The binder covered a surface of helices, loops and a short stretch of strand on a bacterial RNA-binding S4 domain-containing protein, where a hydrophobic patch lay beside several basic side chains. The binder was an antibody Fv, with a heavy chain (HC) and a light chain (LC), each numbered sequentially. All structures here were modeled, so every effect on binding is a prediction rather than a measurement.

Target sequence: MQFKLDGEEFITLQSLLKVAGLSDTGGGAKVAITGGEVKVDGEVELRRGKKIRAGQKVSFAGEEIEVLA

Starting Fv, the initial lead: VH: EVQLVESGAEVKKPGSSVKVSCKASGGSFRFSVFSWVRQAPGQGLEWMGGIAPLLDEINYAQKFQGRVTITADRSTSTVYMELSGLRSEDTAVYYCARSSLNIEDQNRALWGRGTLVTVSS VL: QSVLTQPPSASGTPGQRVTISCSGSSSIMGRYDVYWYQQLPGTAPKLLIYRADKRPSGVPDRFSGSKSGTSASLAISGLRSEDEADYYCATADFLLAIQVFGGGTKLTVL

Predicted structure:
Amino acid sequence: MQFKLDGEEFITLQSLLKVAGLSDTGGGAKVAITGGEVKVDGEVELRRGKKIRAGQKVSFAGEEIEVLA
Amino acid sequence: EVQLVESGAEVKKPGSSVKVSCKASGGSFRFSVFSWVRQAPGQGLEWMGGIAPLLDEINYAQKFQGRVTITADRSTSTVYMELSGLRSEDTAVYYCARSSLNIEDQNRALWGRGTLVTVSS
Amino acid sequence: QSVLTQPPSASGTPGQRVTISCSGSSSIMGRYDVYWYQQLPGTAPKLLIYRADKRPSGVPDRFSGSKSGTSASLAISGLRSEDEADYYCATADFLLAIQVFGGGTKLTVL
């Protein structure tokens, strides 16, 4: 799946999971990230506020989000 | 510069409705989250509801469910709160507050000056 | 009843350190972020602390926040007369556009 930044510089990791429909709540996204279940560009990311920019990929629960400009 | 400008004070009769506006300038409206919070004279803050336009999230406090409607107009960067069936206990200052979906931007959260709504017979 | 419990009042003298508590259920405090707001008399609330312990630019470093278990705390060191205000804790999930406010604490500076 894809998310377009549409003129924004970045989206934070917690927000990306919610907007992509991979978490139903911000609190659920927080727990998933801090629990080590989320990868950014193939590496586990523990920071809820990690800035995700165009060209990056985020994976969680068998799904992948490609972030576009 | 980031600003929230709310509509002016209103005097309403019981049983009527009020619609308060909150115009946002500066920052990303797309990633904004808005809350409507009221404060009756001498009382604490009472959350009424919120809207996150990008996510199509609109939620209301149970107390106001059925009486409050919150909408957003991206073209004018304005959020509205309409409260119907007004009673004297709805006399309060109505605040809009703005935060962000991007948790690193929450340090810039802002409140409007408040709109006084007086309900009198 | 408020879902978040704060003492209704607190007091201190200039130069002292005061703390204001905020407690809630484990389900709320474990999943949602905690925020503190200051409301000076006759003014709108202002963000003081976000995500439990982070201070916005422009907020003096004598204001600090912490969270442990089901409780959060706002600490004000070097108390000044201009700190006399109402202080609210809140929890929020801004990705759902929801908040819950505590009942507020009136701080008096003696």

## Design 1: LC D33Q

LC D33Q was predicted to weaken binding greatly. Asp33, in CDR-L1, had formed salt bridges with target Lys30 and Arg48, and with glutamine there the Fv could not be placed reliably. An amide can hydrogen-bond but has no charge, so this basic patch probably needed the carboxylate.

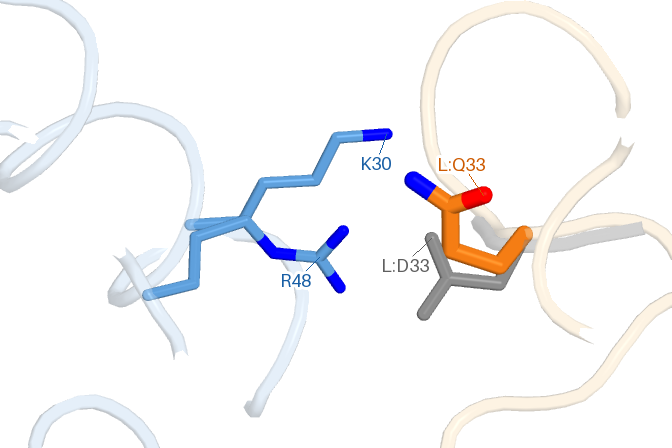
LC D33Q overlaid on the earlier pose near target Lys30 and Arg48, with the old side chain gray, the new one orange and target residues blue. The close-ups each come from a single predicted structure, whose polar contacts are dashed; only those that persist from model to model count as bonds in the text.

## Design 2: HC I103T and LC L95I

Together, HC I103T and LC L95I were expected to reduce affinity sharply. Ile103, in CDR-H3, had rested against target Arg48 and Gly49, its backbone hydrogen-bonded to Thr12. Leu95, in CDR-L3, had covered target Gln14, Ser15, Lys18 and Gly26. No dependable binding mode remained. Either the smaller, polar threonine or the β-branched isoleucine could have spoiled the fit.

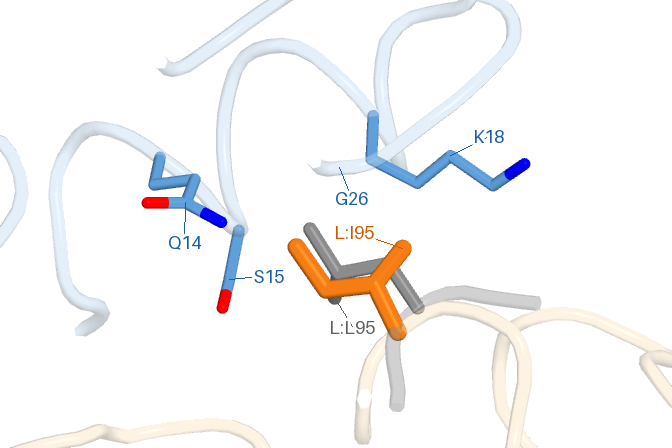
LC L95I with target Gln14, Ser15, Lys18 and Gly26.

## Design 3: HC F31H and LC G30E

For HC F31H with LC G30E, the predicted effect was strongly negative. Phe31, in CDR-H1, had lain against target Phe3, Glu8 and Ile11, while LC Gly30 only grazed target Lys30. The new complex was too uncertain to interpret. Histidine may have been too polar for the patch, or CDR-L1 may have needed glycine's flexibility.

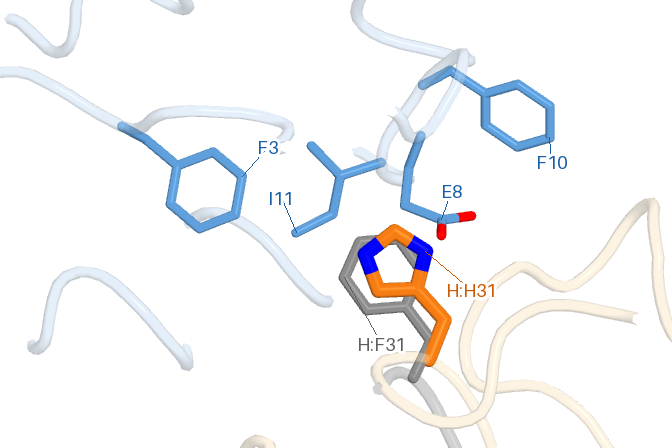
HC F31H with target Phe3, Glu8, Phe10 and Ile11.

## Design 4: HC N102D and LC R51G

The design with HC N102D and LC R51G was predicted to bind more tightly and became the current lead. Asn102, in CDR-H3, had hydrogen-bonded to target Phe10 and Thr12 and touched Ile11. Aspartate kept only the packing against Phe10 and Thr12, and neighboring HC backbone hydrogen bonds also disappeared, so those contacts did not explain the gain.

LC Arg51, in CDR-L2, had sat near target Arg48, and glycine removed that like-charge pairing. Both replacements made the Fv more negative, which plausibly suited a basic surface, but neither was tested alone.

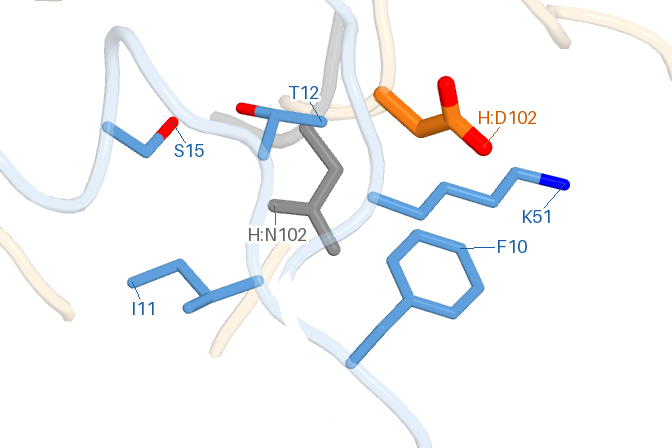
HC N102D with target Phe10, Ile11, Thr12, Ser15 and Lys51.

## Design 5: HC S28L and HC D102N

Combining HC S28L with the reversion HC D102N was expected to hurt binding. Ser28, in CDR-H1, had hydrogen-bonded to target Glu8, which leucine could only lean against. Asn102 regained its hydrogen bonds to target Phe10 and Thr12, and the neighboring backbone bonds returned. Losing the hydroxyl, the negative charge or both apparently outweighed that recovery.

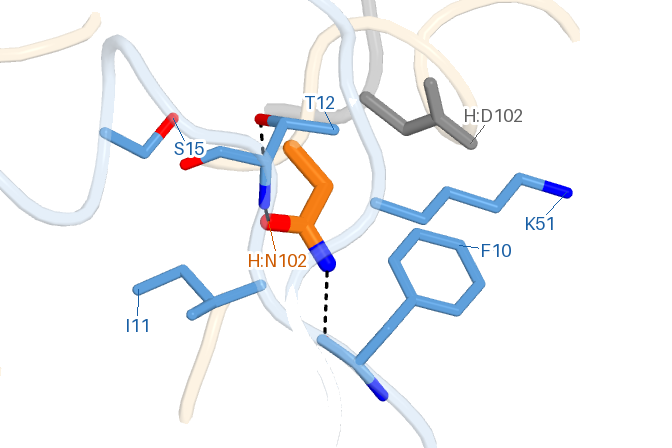
HC D102N with target Phe10, Ile11, Thr12, Ser15 and Lys51.

## Design 6: HC L55F

HC L55F was predicted to strengthen binding and was carried forward. In CDR-H2, leucine had touched target Lys18 and Val19, and phenylalanine extended that contact to Ser15. LC Leu95 gave up Ser15 but gained a backbone hydrogen bond to Lys18, while HC Glu57 stopped packing against that lysine. The broad ring probably covered this helix face more fully.

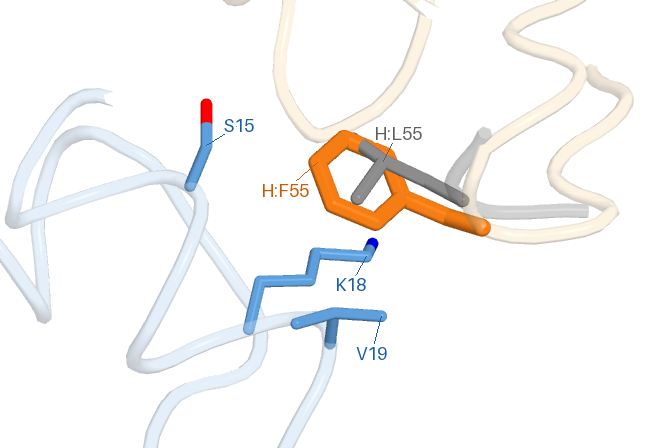
HC L55F with target Ser15, Lys18 and Val19.

## Design 7: HC S28T and HC L54F

With HC S28T and HC L54F, the Fv was predicted to bind more weakly than the current lead. Threonine kept a hydroxyl but lost the serine's hydrogen bond to target Glu8. In CDR-H2, Leu54 had touched target Phe3, whereas phenylalanine met Ile11, which HC Phe31 no longer reached. The rings may have competed for space.

Hydrogen bonds from HC Arg30 to target Leu5 and from LC Leu95 to target Lys18 also went. New salt bridges, from HC Arg30 to target Glu8 and from HC Asp102 to target Lys51, evidently did not compensate.

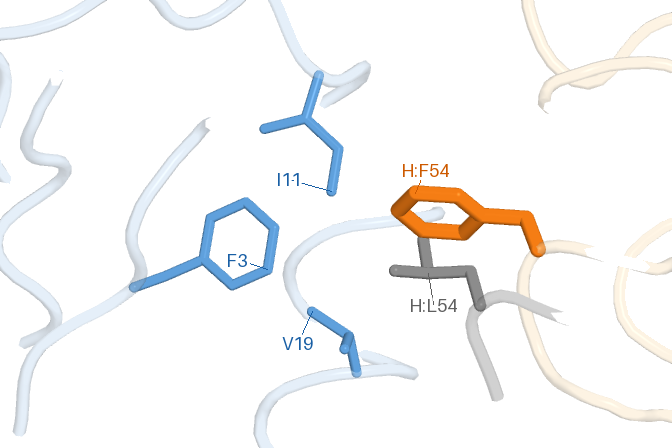
HC L54F with target Phe3, Ile11 and Val19.

## Design 8: HC D102S and LC D33L

A large loss of affinity was predicted for HC D102S with LC D33L. In the current lead, Asp102 lay against target Phe10 and Asp33 paired with target Arg48. Without these acids, no credible complex emerged. The result echoed LC D33Q, although the serine could also have contributed.

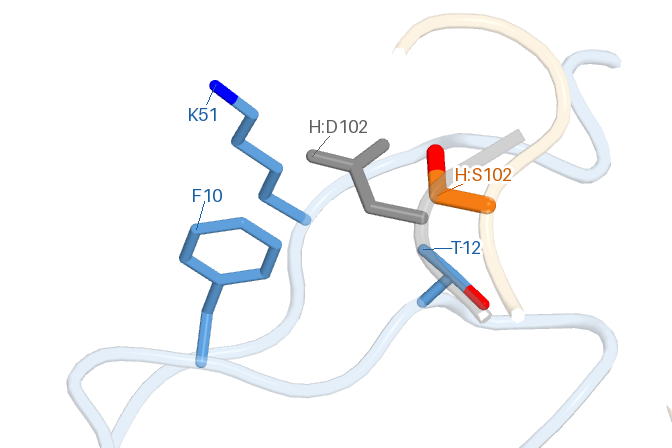
HC D102S with target Phe10, Thr12 and Lys51.

## Design 9: LC L95I

On its own, LC L95I was expected to reduce affinity. Isoleucine kept leucine's contacts with target Gln14, Lys18, Thr25 and Gly26 and added Ser15, while LC Asp93 gained a hydrogen bond to target Gly27. However, the backbone hydrogen bond from position 95 to Lys18 vanished, perhaps because β-branching shifted the loop. The milder loss than in design 2 hinted that HC I103T had hurt there, though the backgrounds differed.

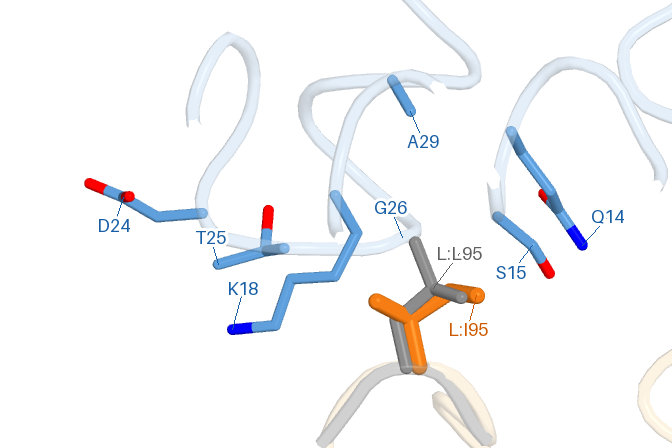
LC L95I with target Gln14, Ser15, Lys18, Thr25 and Gly26.

## Design 10: HC I103F and LC L95S

The predicted effect of HC I103F with LC L95S was negative. Phe103 retained isoleucine's contacts with target Arg48 and Gly49 and also reached Gln14. Ser95 hydrogen-bonded to the target's Gly26 backbone and still touched Lys18, but lost leucine's wider packing and its backbone bond to that lysine. Serine may have been too small, although the phenylalanine could have shared the blame.

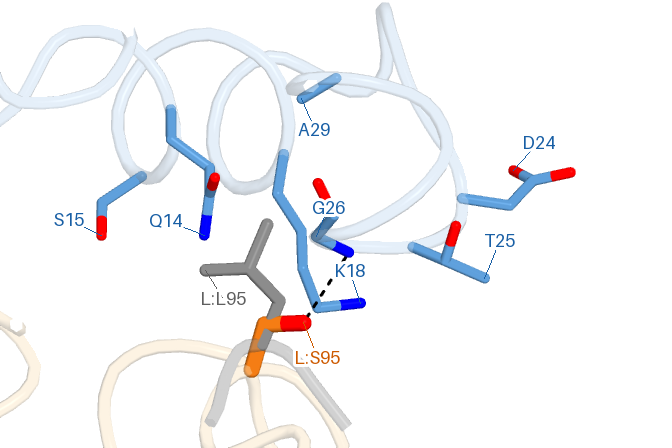
LC L95S with target Gln14, Lys18, Thr25 and Gly26.

## Design 11: HC D102W

HC D102W was predicted to weaken binding severely. Aspartate had sat against target Phe10, and tryptophan left the binding mode unresolved. A site that had accommodated aspartate and asparagine was probably too tight or too polar for an indole.

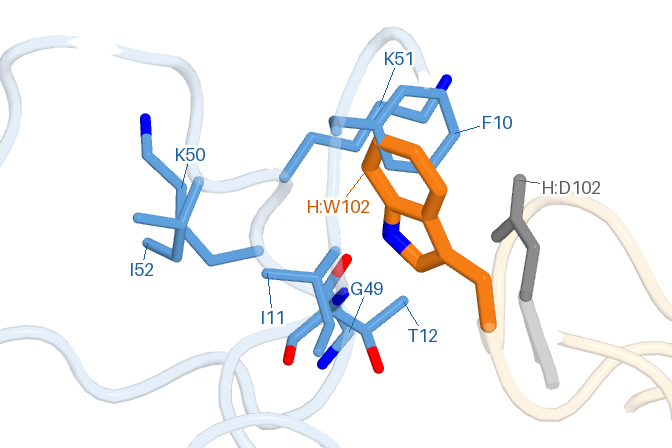
HC D102W overlaid on the earlier pose near target Phe10, Ile11, Thr12 and Lys51.

## Design 12: HC D102M and LC L95D

HC D102M and LC L95D were together expected to hurt binding badly. Methionine put a longer, uncharged side chain where aspartate had met target Phe10. Asp95 put a charge where leucine had nestled among target Gln14, Lys18, Thr25 and Gly26, a place where shedding water could be costly. No trustworthy structure was obtained to separate these effects.

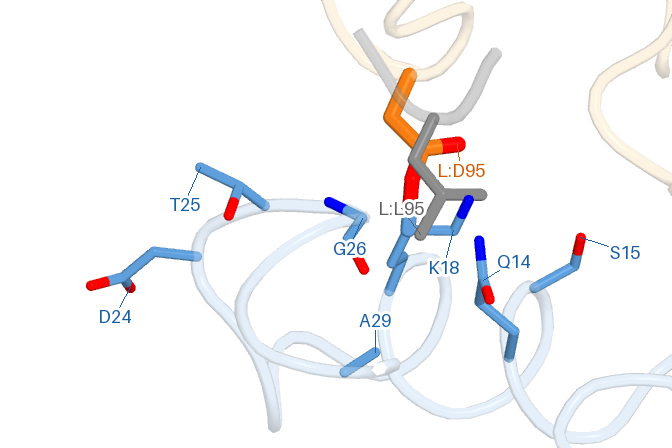
LC L95D with target Gln14, Lys18, Thr25 and Gly26.

## Design 13: HC F55R and LC L95K

The design carrying HC F55R and LC L95K was predicted to bind far more weakly. Phe55 and Leu95 had both packed against target Lys18, with Phe55 also covering Ser15 and Val19. The Fv's position became uncertain, plausibly because positive charges beside the lysine added repulsion while removing hydrophobic cover.

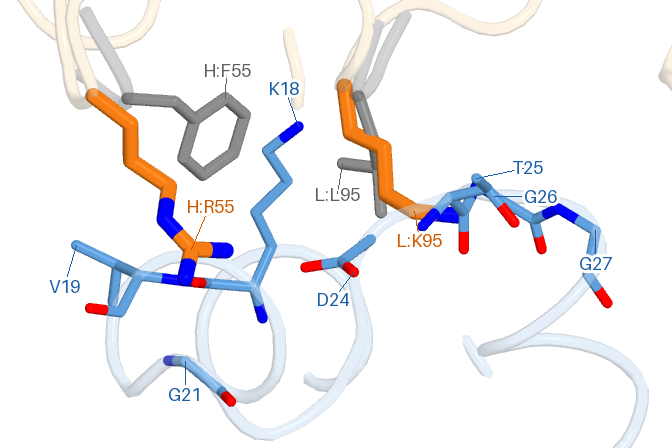
LC L95K and HC F55R overlaid on the earlier pose near target Lys18, Val19, Thr25 and Gly26.

## Design 14: HC N107D and LC L96D

HC N107D with LC L96D was expected to enhance affinity, and this design became the current lead. Position 107, in CDR-H3, made no lasting target contact before or after. In CDR-L3, Leu96 had touched only target Thr25. Aspartate kept that contact and added a salt bridge to Lys18 and a hydrogen bond to the Gly26 backbone.

Nearby, LC Arg31, Asp93 and Leu95 lost contacts with target Gly27, Gly26 and Thr25, respectively. Asp96 offered the more direct explanation for the gain, but Asp107 could have helped through overall charge or loop shape.

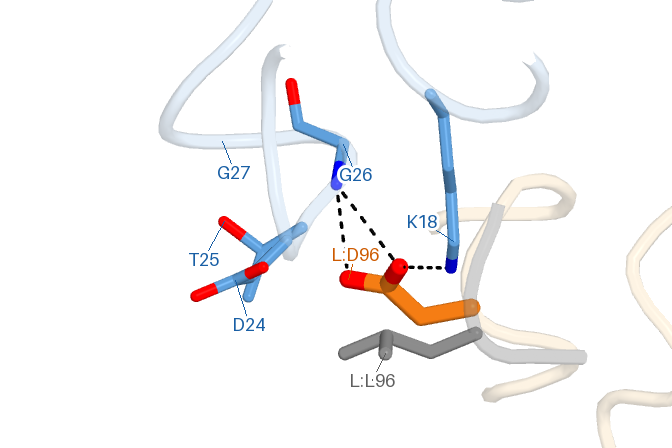
LC L96D with target Lys18, Asp24, Thr25, Gly26 and Gly27.

## Design 15: HC L54I and HC L101F

For HC L54I with HC L101F, the predicted effect was strongly negative. Leu54 had spanned target Phe3 and Val19, but isoleucine reached only Val19. Leu101, in CDR-H3, had merely brushed the target, and Phe101 made a backbone hydrogen bond to Ser15. Meanwhile, HC Phe55 ceded its contact with target Ser15 to LC Leu95, and HC Glu104 lost a salt bridge to target Arg47. These shifts suggested a poorer fit but did not clearly account for so large a loss.

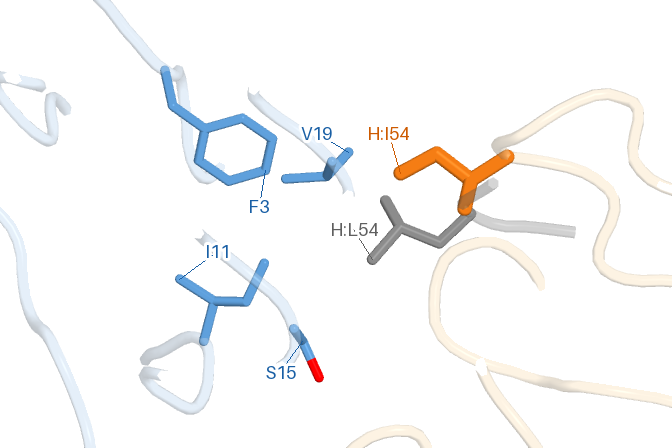
HC L54I with target Phe3, Ile11, Ser15 and Val19.

## The overall lead and the target's preferences

Design 14 was the best overall and was predicted to bind far more tightly than the starting Fv, with a confidently modeled interface. It carried HC L55F, N102D and N107D, and LC R51G and L96D.

Final Fv: VH: EVQLVESGAEVKKPGSSVKVSCKASGGSFRFSVFSWVRQAPGQGLEWMGGIAPLFDEINYAQKFQGRVTITADRSTSTVYMELSGLRSEDTAVYYCARSSLDIEDQDRALWGRGTLVTVSS VL: QSVLTQPPSASGTPGQRVTISCSGSSSIMGRYDVYWYQQLPGTAPKLLIYGADKRPSGVPDRFSGSKSGTSASLAISGLRSEDEADYYCATADFLDAIQVFGGGTKLTVL

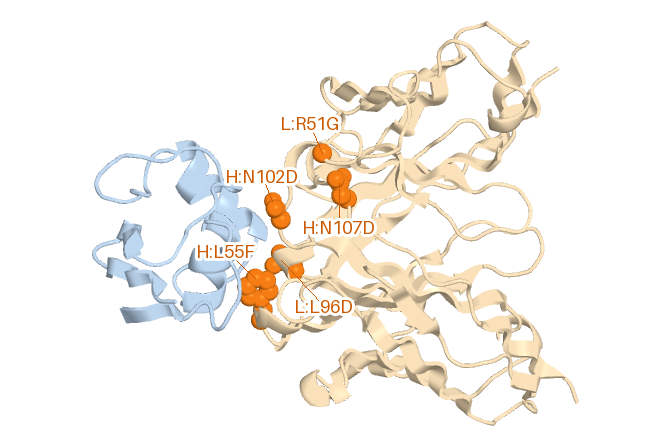
The final complex, with the target pale blue, the Fv pale orange and side chains differing from the start as orange spheres.

The predictions favored acids facing the target's basic residues: LC Asp33 and HC Glu104 at Arg48 and Arg47, and HC Glu57 and LC Asp96 at Lys18. They also favored hydrophobic cover, with HC Phe31 and Leu54 over target Phe3, Ile11 and Val19, HC Phe55 and LC Leu95 around target Lys18, and HC Ile103 against target Arg48 and Gly49. HC position 102 suited a compact, polar side chain, with aspartate in the best designs, while HC Ser28 and Arg30 supplied hydrogen bonds to target Glu8 and the Lys4–Leu5 backbone.

Single replacements argued against neutralizing LC Asp33, putting a bulky ring at HC 102 or β-branching at LC 95. Paired replacements argued, less directly, against positive charge near target Lys18 or Arg48, any charge at LC 95, and departures from HC Ser28 or Leu54.